Engineer: How does a nanobody grip a helical surface where flexible, charged lysines lie among small and greasy side chains? The target is a DUF2493 domain-containing protein from Xanthocytophaga.

Target sequence: MRLAITGSRSIQECAELQEELERLPITEMIHGGAAGVDQLAAAWAISKGIKVTEIKPDYTTYGAGAPHIRNSEIVKQADKVLACWDGESKGTASTIKKAEANGKLLKVITYKPEKQIEQPPEQLELW

Starting nanobody: EVQLVESGGGLVQAGGSLRLSCVASGITYGLDFMAWYRQPPGNERDWVATIYDDETSYADSVKGRFTVSRDNAKNTLYLQMNSLEPEDTATYYCWDAILFIWGQGTLVTVSS

Modelled complex:
């Protein structure tokens, strides 16, 4: 199964994500190269010897809307999509909507990180 | 069952304006993630503009001349094209980024 992973940048750990991944017959993991969930899932897949495909936004071609186009490509290439979502990030919500509309949404793991440590300002998320 | 139908194409003189429409039927998610592409004669399909939620982005070649908008009550996406140039001659397509479907296209011809 070609599994796409999407999720919030705010999530730095998620035991439920690993538990779900261990149950699935994954032959390829597809992700967007973002921080958080994407990196957790990619590290897990590498540890299992599973093929990892990273699809980054093409800002040169699509400008500021590139993450949106990239997320459509991720869902299009995948057989199923697994999401790990903080309930707030718009990029993850958009990808969940795409997966659901195409009948590819396996599960949304809703995970609220414990107390957030104040961090330096980050750039606007465009994906 | 979902369809996108473009209209509003035609022949226009350079410097003129056109407004293209894309009527969507069978879409339950609204027009939150849509794009316009164009295919010049004998060339590949090129990206023109994207609308995503409350944001828009444009190809450099159309910035300041083209404006994308939507009317969710009519399930219609619009492309307002101003200051048209012969290089804008193409078949214009709308694309739904949620379902990955294309319209049939509408031809725009800009004469010098």

Analyst: It has to bury hydrophobic surface while accommodating those charges. Every structure and binding outcome here is computed, not measured. Numbering runs sequentially along each chain, not by an antibody scheme, and mutations always belong to the binder.

Engineer: What is the expected affinity change for F100P?

Analyst: A large decrease. F100, in CDR3, lies against target S72, V75, K76 and N102, and with proline no reliable binding pose emerges. Losing the ring and constraining the backbone could both contribute.

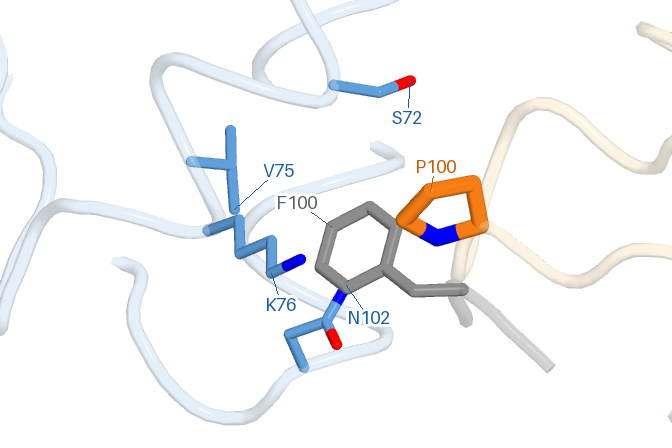
F100P beside target S72, V75, K76 and N102, with old side chains gray, new ones orange and target residues blue. In every panel, a dashed line is a polar contact in that particular model; a bond that most other predictions lack is treated as absent in the text.

Engineer: How would binding shift with Y52F/L99T/F100L?

Analyst: It would probably weaken sharply. The model cannot place this variant convincingly. The mutations disturb CDR2's contact with target G65 and H68 and CDR3's with A101 and the V75 patch, so none can be singled out.

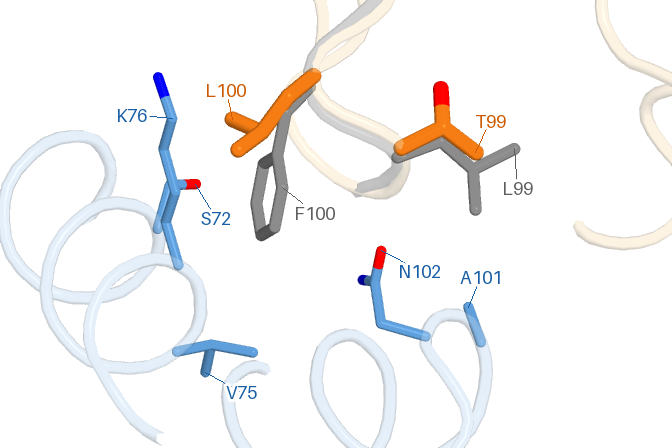
F100L and L99T, overlaid on the working design's pose, near target V75, K76 and A101.

Engineer: Evaluate the effect of Y29Q.

Analyst: Predicted affinity falls steeply. Y29, in CDR1, rests on target K97 and makes a backbone hydrogen bond with it. Glutamine leaves the pose uncertain, perhaps because this design relies on a ring against the lysine's hydrocarbon stem.

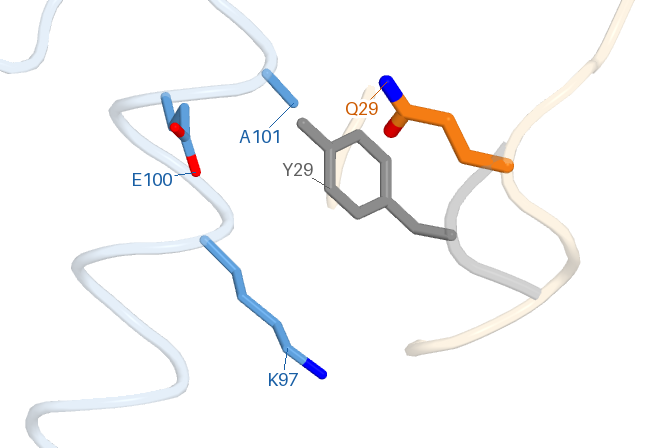
Y29Q near target K97, E100 and A101.

Engineer: Would it bind better or worse after L99W?

Analyst: Much worse, by prediction. L99, in CDR3, sits against target A101, and tryptophan yields no dependable complex. An indole may be too bulky there.

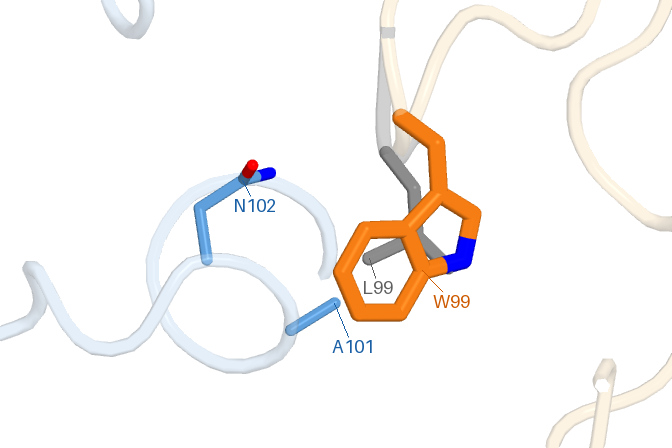
L99W near target A101 and N102.

Engineer: I'm curious whether L99T holds the target more firmly.

Analyst: Yes, more firmly in the model, and it becomes the working design. Threonine only grazes target A101 and N102, so added packing doesn't explain the gain. A small, polar residue may simply fit this edge more comfortably.

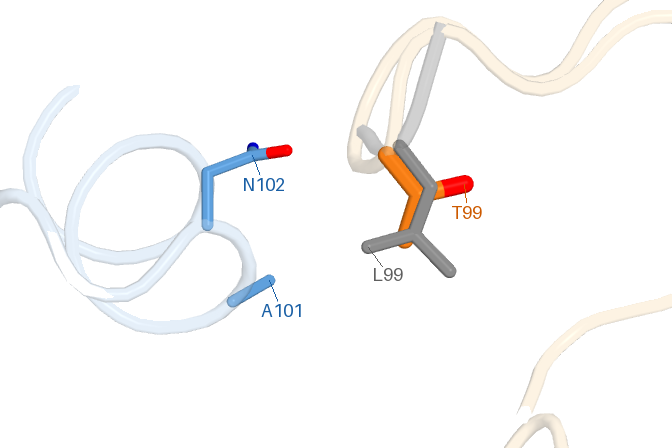
L99T near target A101 and N102.

Engineer: Could A97E weaken the interaction?

Analyst: Yes, it likely weakens it greatly. Binder A97, in CDR3, makes backbone hydrogen bonds with target S72 and K98. Glutamate bonds to S72 and forms a salt bridge with K98, but binder F33, S57 and W95 lose their contacts with target H68, G65 and I69, respectively. The charge pair seems to cost the surrounding fit.

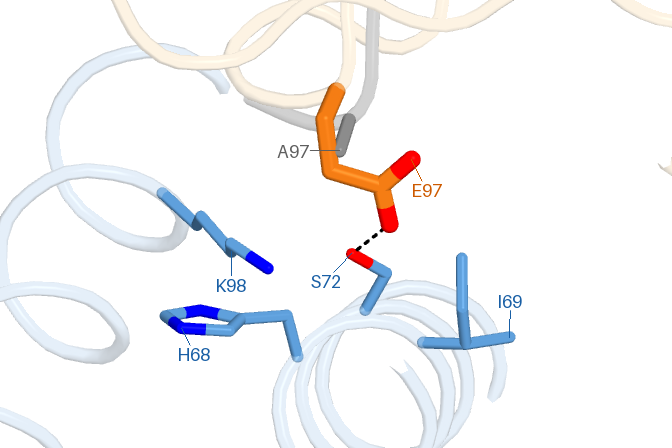
A97E among target H68, I69, S72 and K98.

Engineer: What affinity change is expected from S57W?

Analyst: A large decrease. This CDR2 serine hydrogen-bonds to the backbone of target G65, whereas tryptophan covers A64, G65 and H68. Binder F33 gains contact with target I69 and K98, but binder Y52 stops packing against G65, and W95 leaves target I69 and S72. The indole may crowd its neighbours.

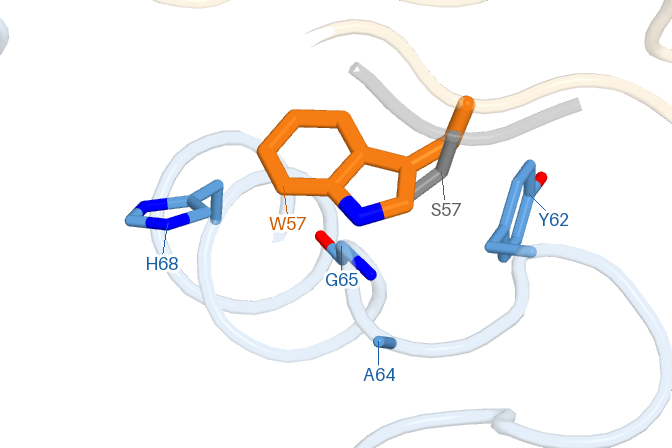
S57W near target A64, G65 and H68.

Engineer: How would binding shift with Y52F alone?

Analyst: It would likely weaken. In the working design, Y52 lies against target G65 and H68 and hydrogen-bonds to the G65 backbone. Phenylalanine keeps only H68, suggesting that the hydroxyl helps position the ring.

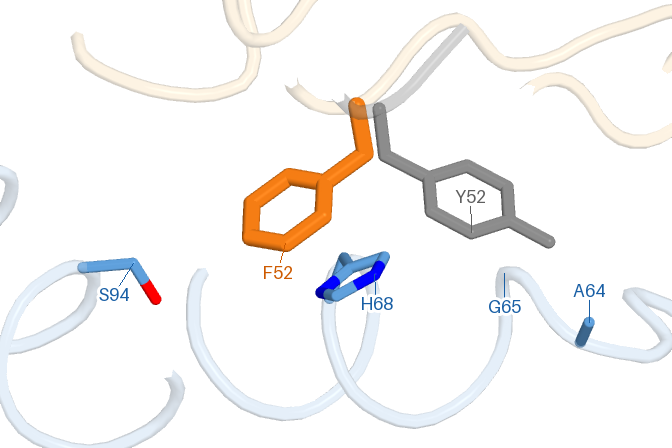
Y52F near target G65, H68 and S94.

Engineer: Assess F33L.

Analyst: Computed affinity decreases. F33, in CDR1, spans target H68 and S94, while leucine reaches only H68. Binder A97 also loses its backbone bond with target K98. The smaller side chain plausibly leaves a gap.

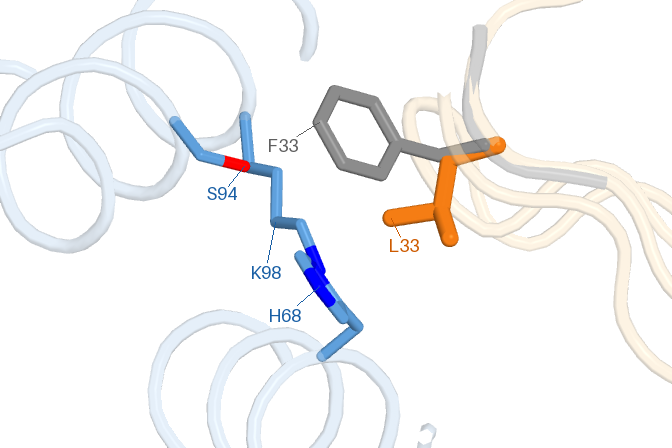
F33L near target H68, S94 and K98.

Engineer: Better or worse after F33L/Y52F/S57W?

Analyst: Better, the prediction says, although each hurts alone. This is now the working design. Binder L33 keeps target H68, F52 reaches H68, K90 and S94, and W57 covers A64, G65 and H68. Binder D53 gains a salt bridge with target K90, though W95 loses I69 and A97 its bond with K98. My inference is that leucine makes room for F52 to move toward S94, freeing space for tryptophan.

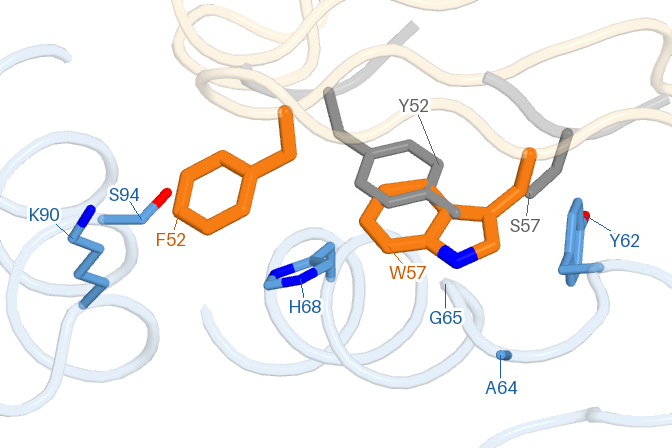
Y52F and S57W against target A64, G65, H68, K90 and S94.

Engineer: Does D32T/L33F/T99I hold the target more firmly?

Analyst: No, far less firmly in the model, with no credible pose. It removes the acid that pairs with target K97 and adds bulk beside H68 and A101. Any of these could be responsible.

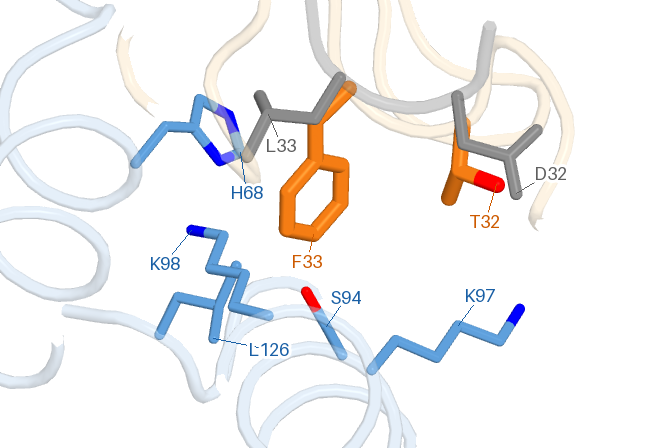
L33F and D32T near target H68, S94 and K97.

Engineer: Could A97E weaken the current working design?

Analyst: Unlikely; it should strengthen it, so it is carried forward. Alanine offers a backbone bond with target S72, while glutamate bonds to S72 and also lies against I69, this time without bridging to K98. Binder Y29 gains packing against target K97 and A101, although Y37 loses Y62 and W95 loses S72. The remodelled CDR1 and CDR2 apparently let glutamate settle differently.

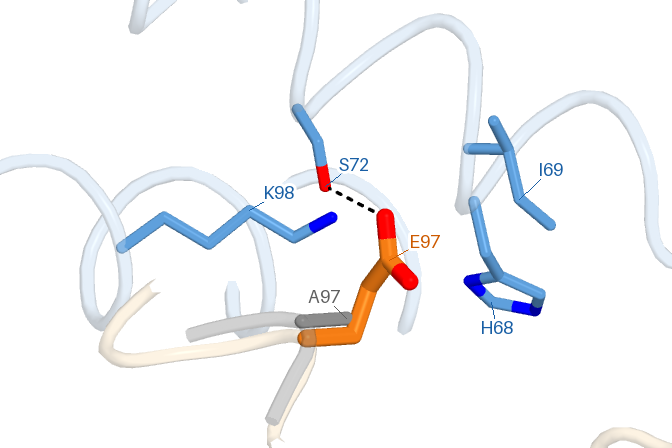
A97E beside target I69, S72 and K98.

Engineer: What change is expected for D32L/D53Y/F100N?

Analyst: A large decrease, and no trustworthy pose. The salt bridges to target K97 and K90 lose their acids, and the ring over V75 and K76 goes too. Their separate costs are unresolved.

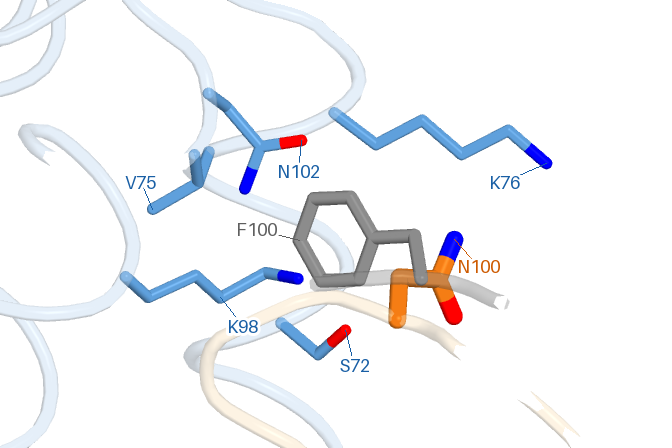
F100N near target S72, V75, K76 and N102.

Engineer: How would binding shift with E97K?

Analyst: It would probably weaken drastically, with no convincing placement. The glutamate that engages target I69 and S72 becomes a positive charge near target K98, so repulsion is a reasonable guess.

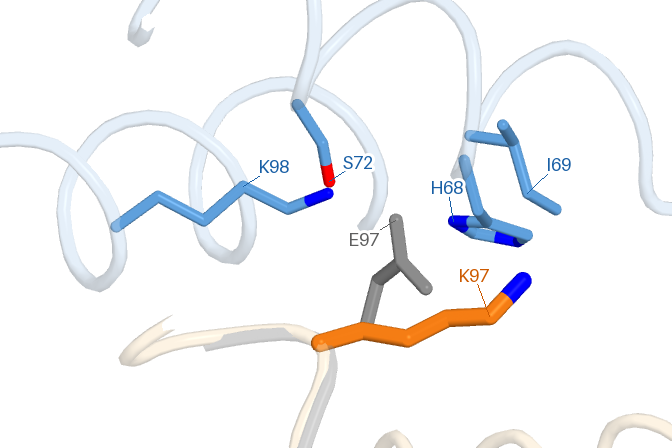
E97K, overlaid on the working design's pose, near target I69, S72 and K98.

Engineer: Evaluate D53W/W57I/E97S.

Analyst: Modelled affinity drops sharply. Binder W53 trades the salt bridge for packing along target K90, A93, S94 and K97, plus a bond to the K90 backbone. Binder I57 keeps target A64 and H68 but not G65, and S97 keeps only a backbone bond with S72. Other contacts reshuffle, with binder L33 moving from H68 to S94. The new packing apparently doesn't repay the combined losses.

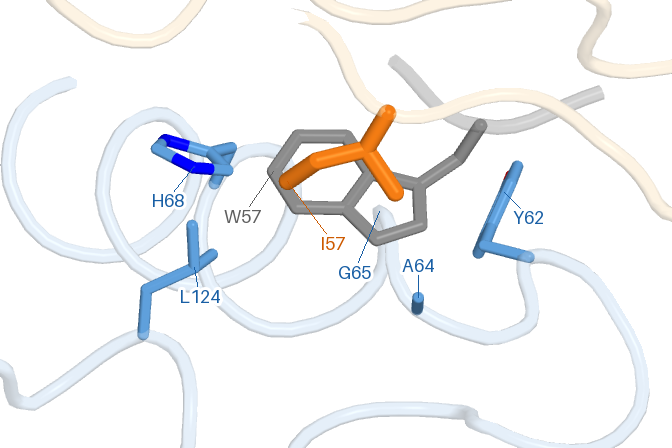
W57I near target A64, G65 and H68.

Engineer: Better or worse after Y29H/T50S/I98L?

Analyst: Much worse, apparently, as the predicted pose becomes unreliable. Binder Y29 rests on target K97 and A101, T50 in CDR2 just brushes I69, and I98 in CDR3 lies along target K97 and K98 with a backbone bond to N102. The substitutions look mild, and the contacts don't reveal which matters.

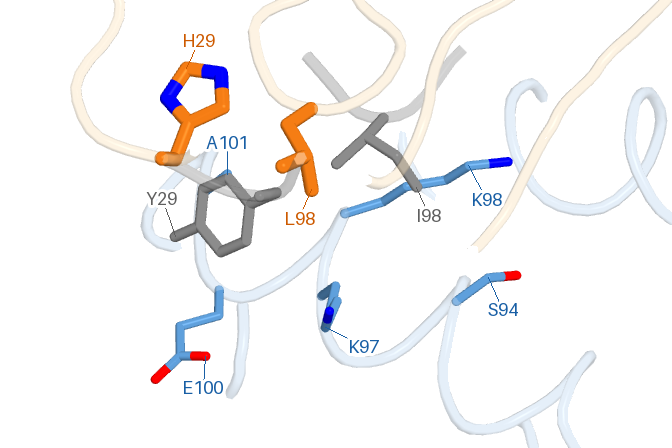
I98L and Y29H near target K97, K98 and A101.

Engineer: I'd like to know whether D32G gives a firmer hold.

Analyst: No, a far looser one is predicted. Glycine makes no lasting contact, so CDR1's salt bridge to target K97 disappears. Binder Y29 also loses its packing and D53 its bridge to target K90, suggesting that the aspartate steadies this whole side of the interface.

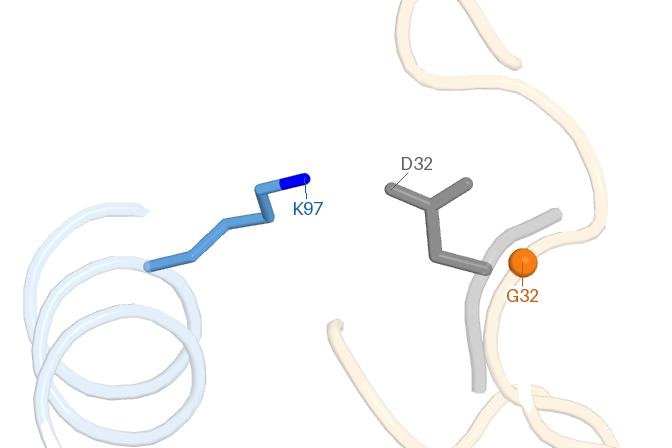
D32G beside target K97.

Engineer: Could L33F/D53A/I98A weaken the interaction?

Analyst: Yes, it likely weakens it severely, leaving no clear pose. It restores bulk by target H68, removes K90's acidic partner and shortens the side chain along target K97 and K98. Blame can't be divided among them.

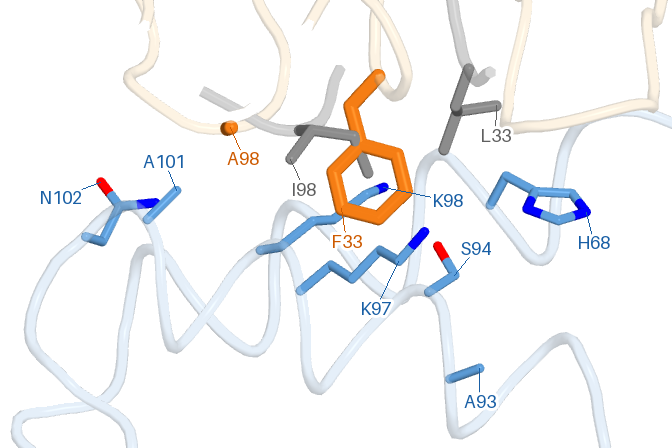
I98A and L33F near target H68, K97 and K98.

Engineer: What is the expected affinity change for Y29D?

Analyst: None to speak of, so tyrosine stays. It lies against target K97 and A101 and bonds to the A101 backbone, whereas aspartate only skims K97. Charge attraction might offset the lost packing, or the ring may matter less than in the starting design.

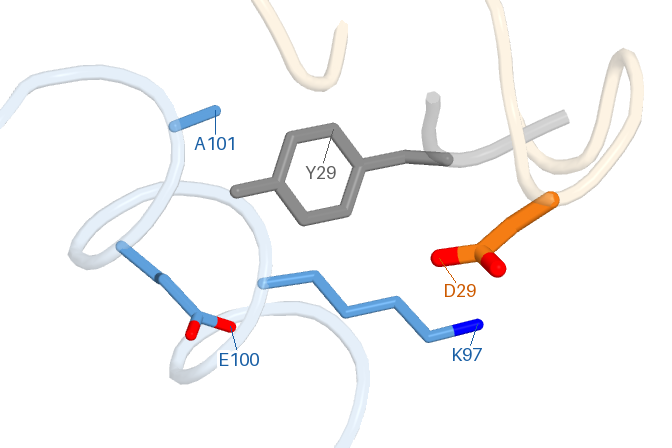
Y29D near target K97, E100 and A101.

Engineer: Which design comes out best overall?

Analyst: The one carrying F33L/Y52F/S57W/A97E/L99T. It is predicted to bind far better than the start, with a confidently modelled interface.

Final sequence: EVQLVESGGGLVQAGGSLRLSCVASGITYGLDLMAWYRQPPGNERDWVATIFDDETWYADSVKGRFTVSRDNAKNTLYLQMNSLEPEDTATYYCWDEITFIWGQGTLVTVSS

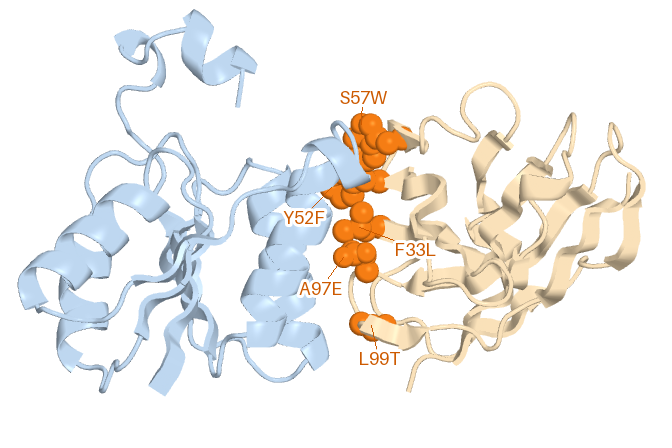
The final complex, with the target pale blue, the binder pale orange and the changed side chains as orange spheres.

Engineer: So what does this target want from a binder?

Analyst: The predictions favor acids facing its lysines: binder D32 for target K97 and, on less direct evidence, D53 for K90. They favor hydrophobic cover around target H68 from binder L33, F52 and W57, introduced together. In CDR3, the preferred design keeps I98 along target K97 and K98 and F100 over V75 and K76, with a small threonine at 99. Glutamate at binder 97 suits target I69 and S72, but only after the changes around H68. Framework W47 stays against target T61 and Y62, though it is never varied.

The predictions argue against proline at binder 100, tryptophan at 99, lysine at 97 and glycine at 32. They also warn against judging a mutation apart from its neighbours, since a new salt bridge or ring can come at the expense of the fit around it.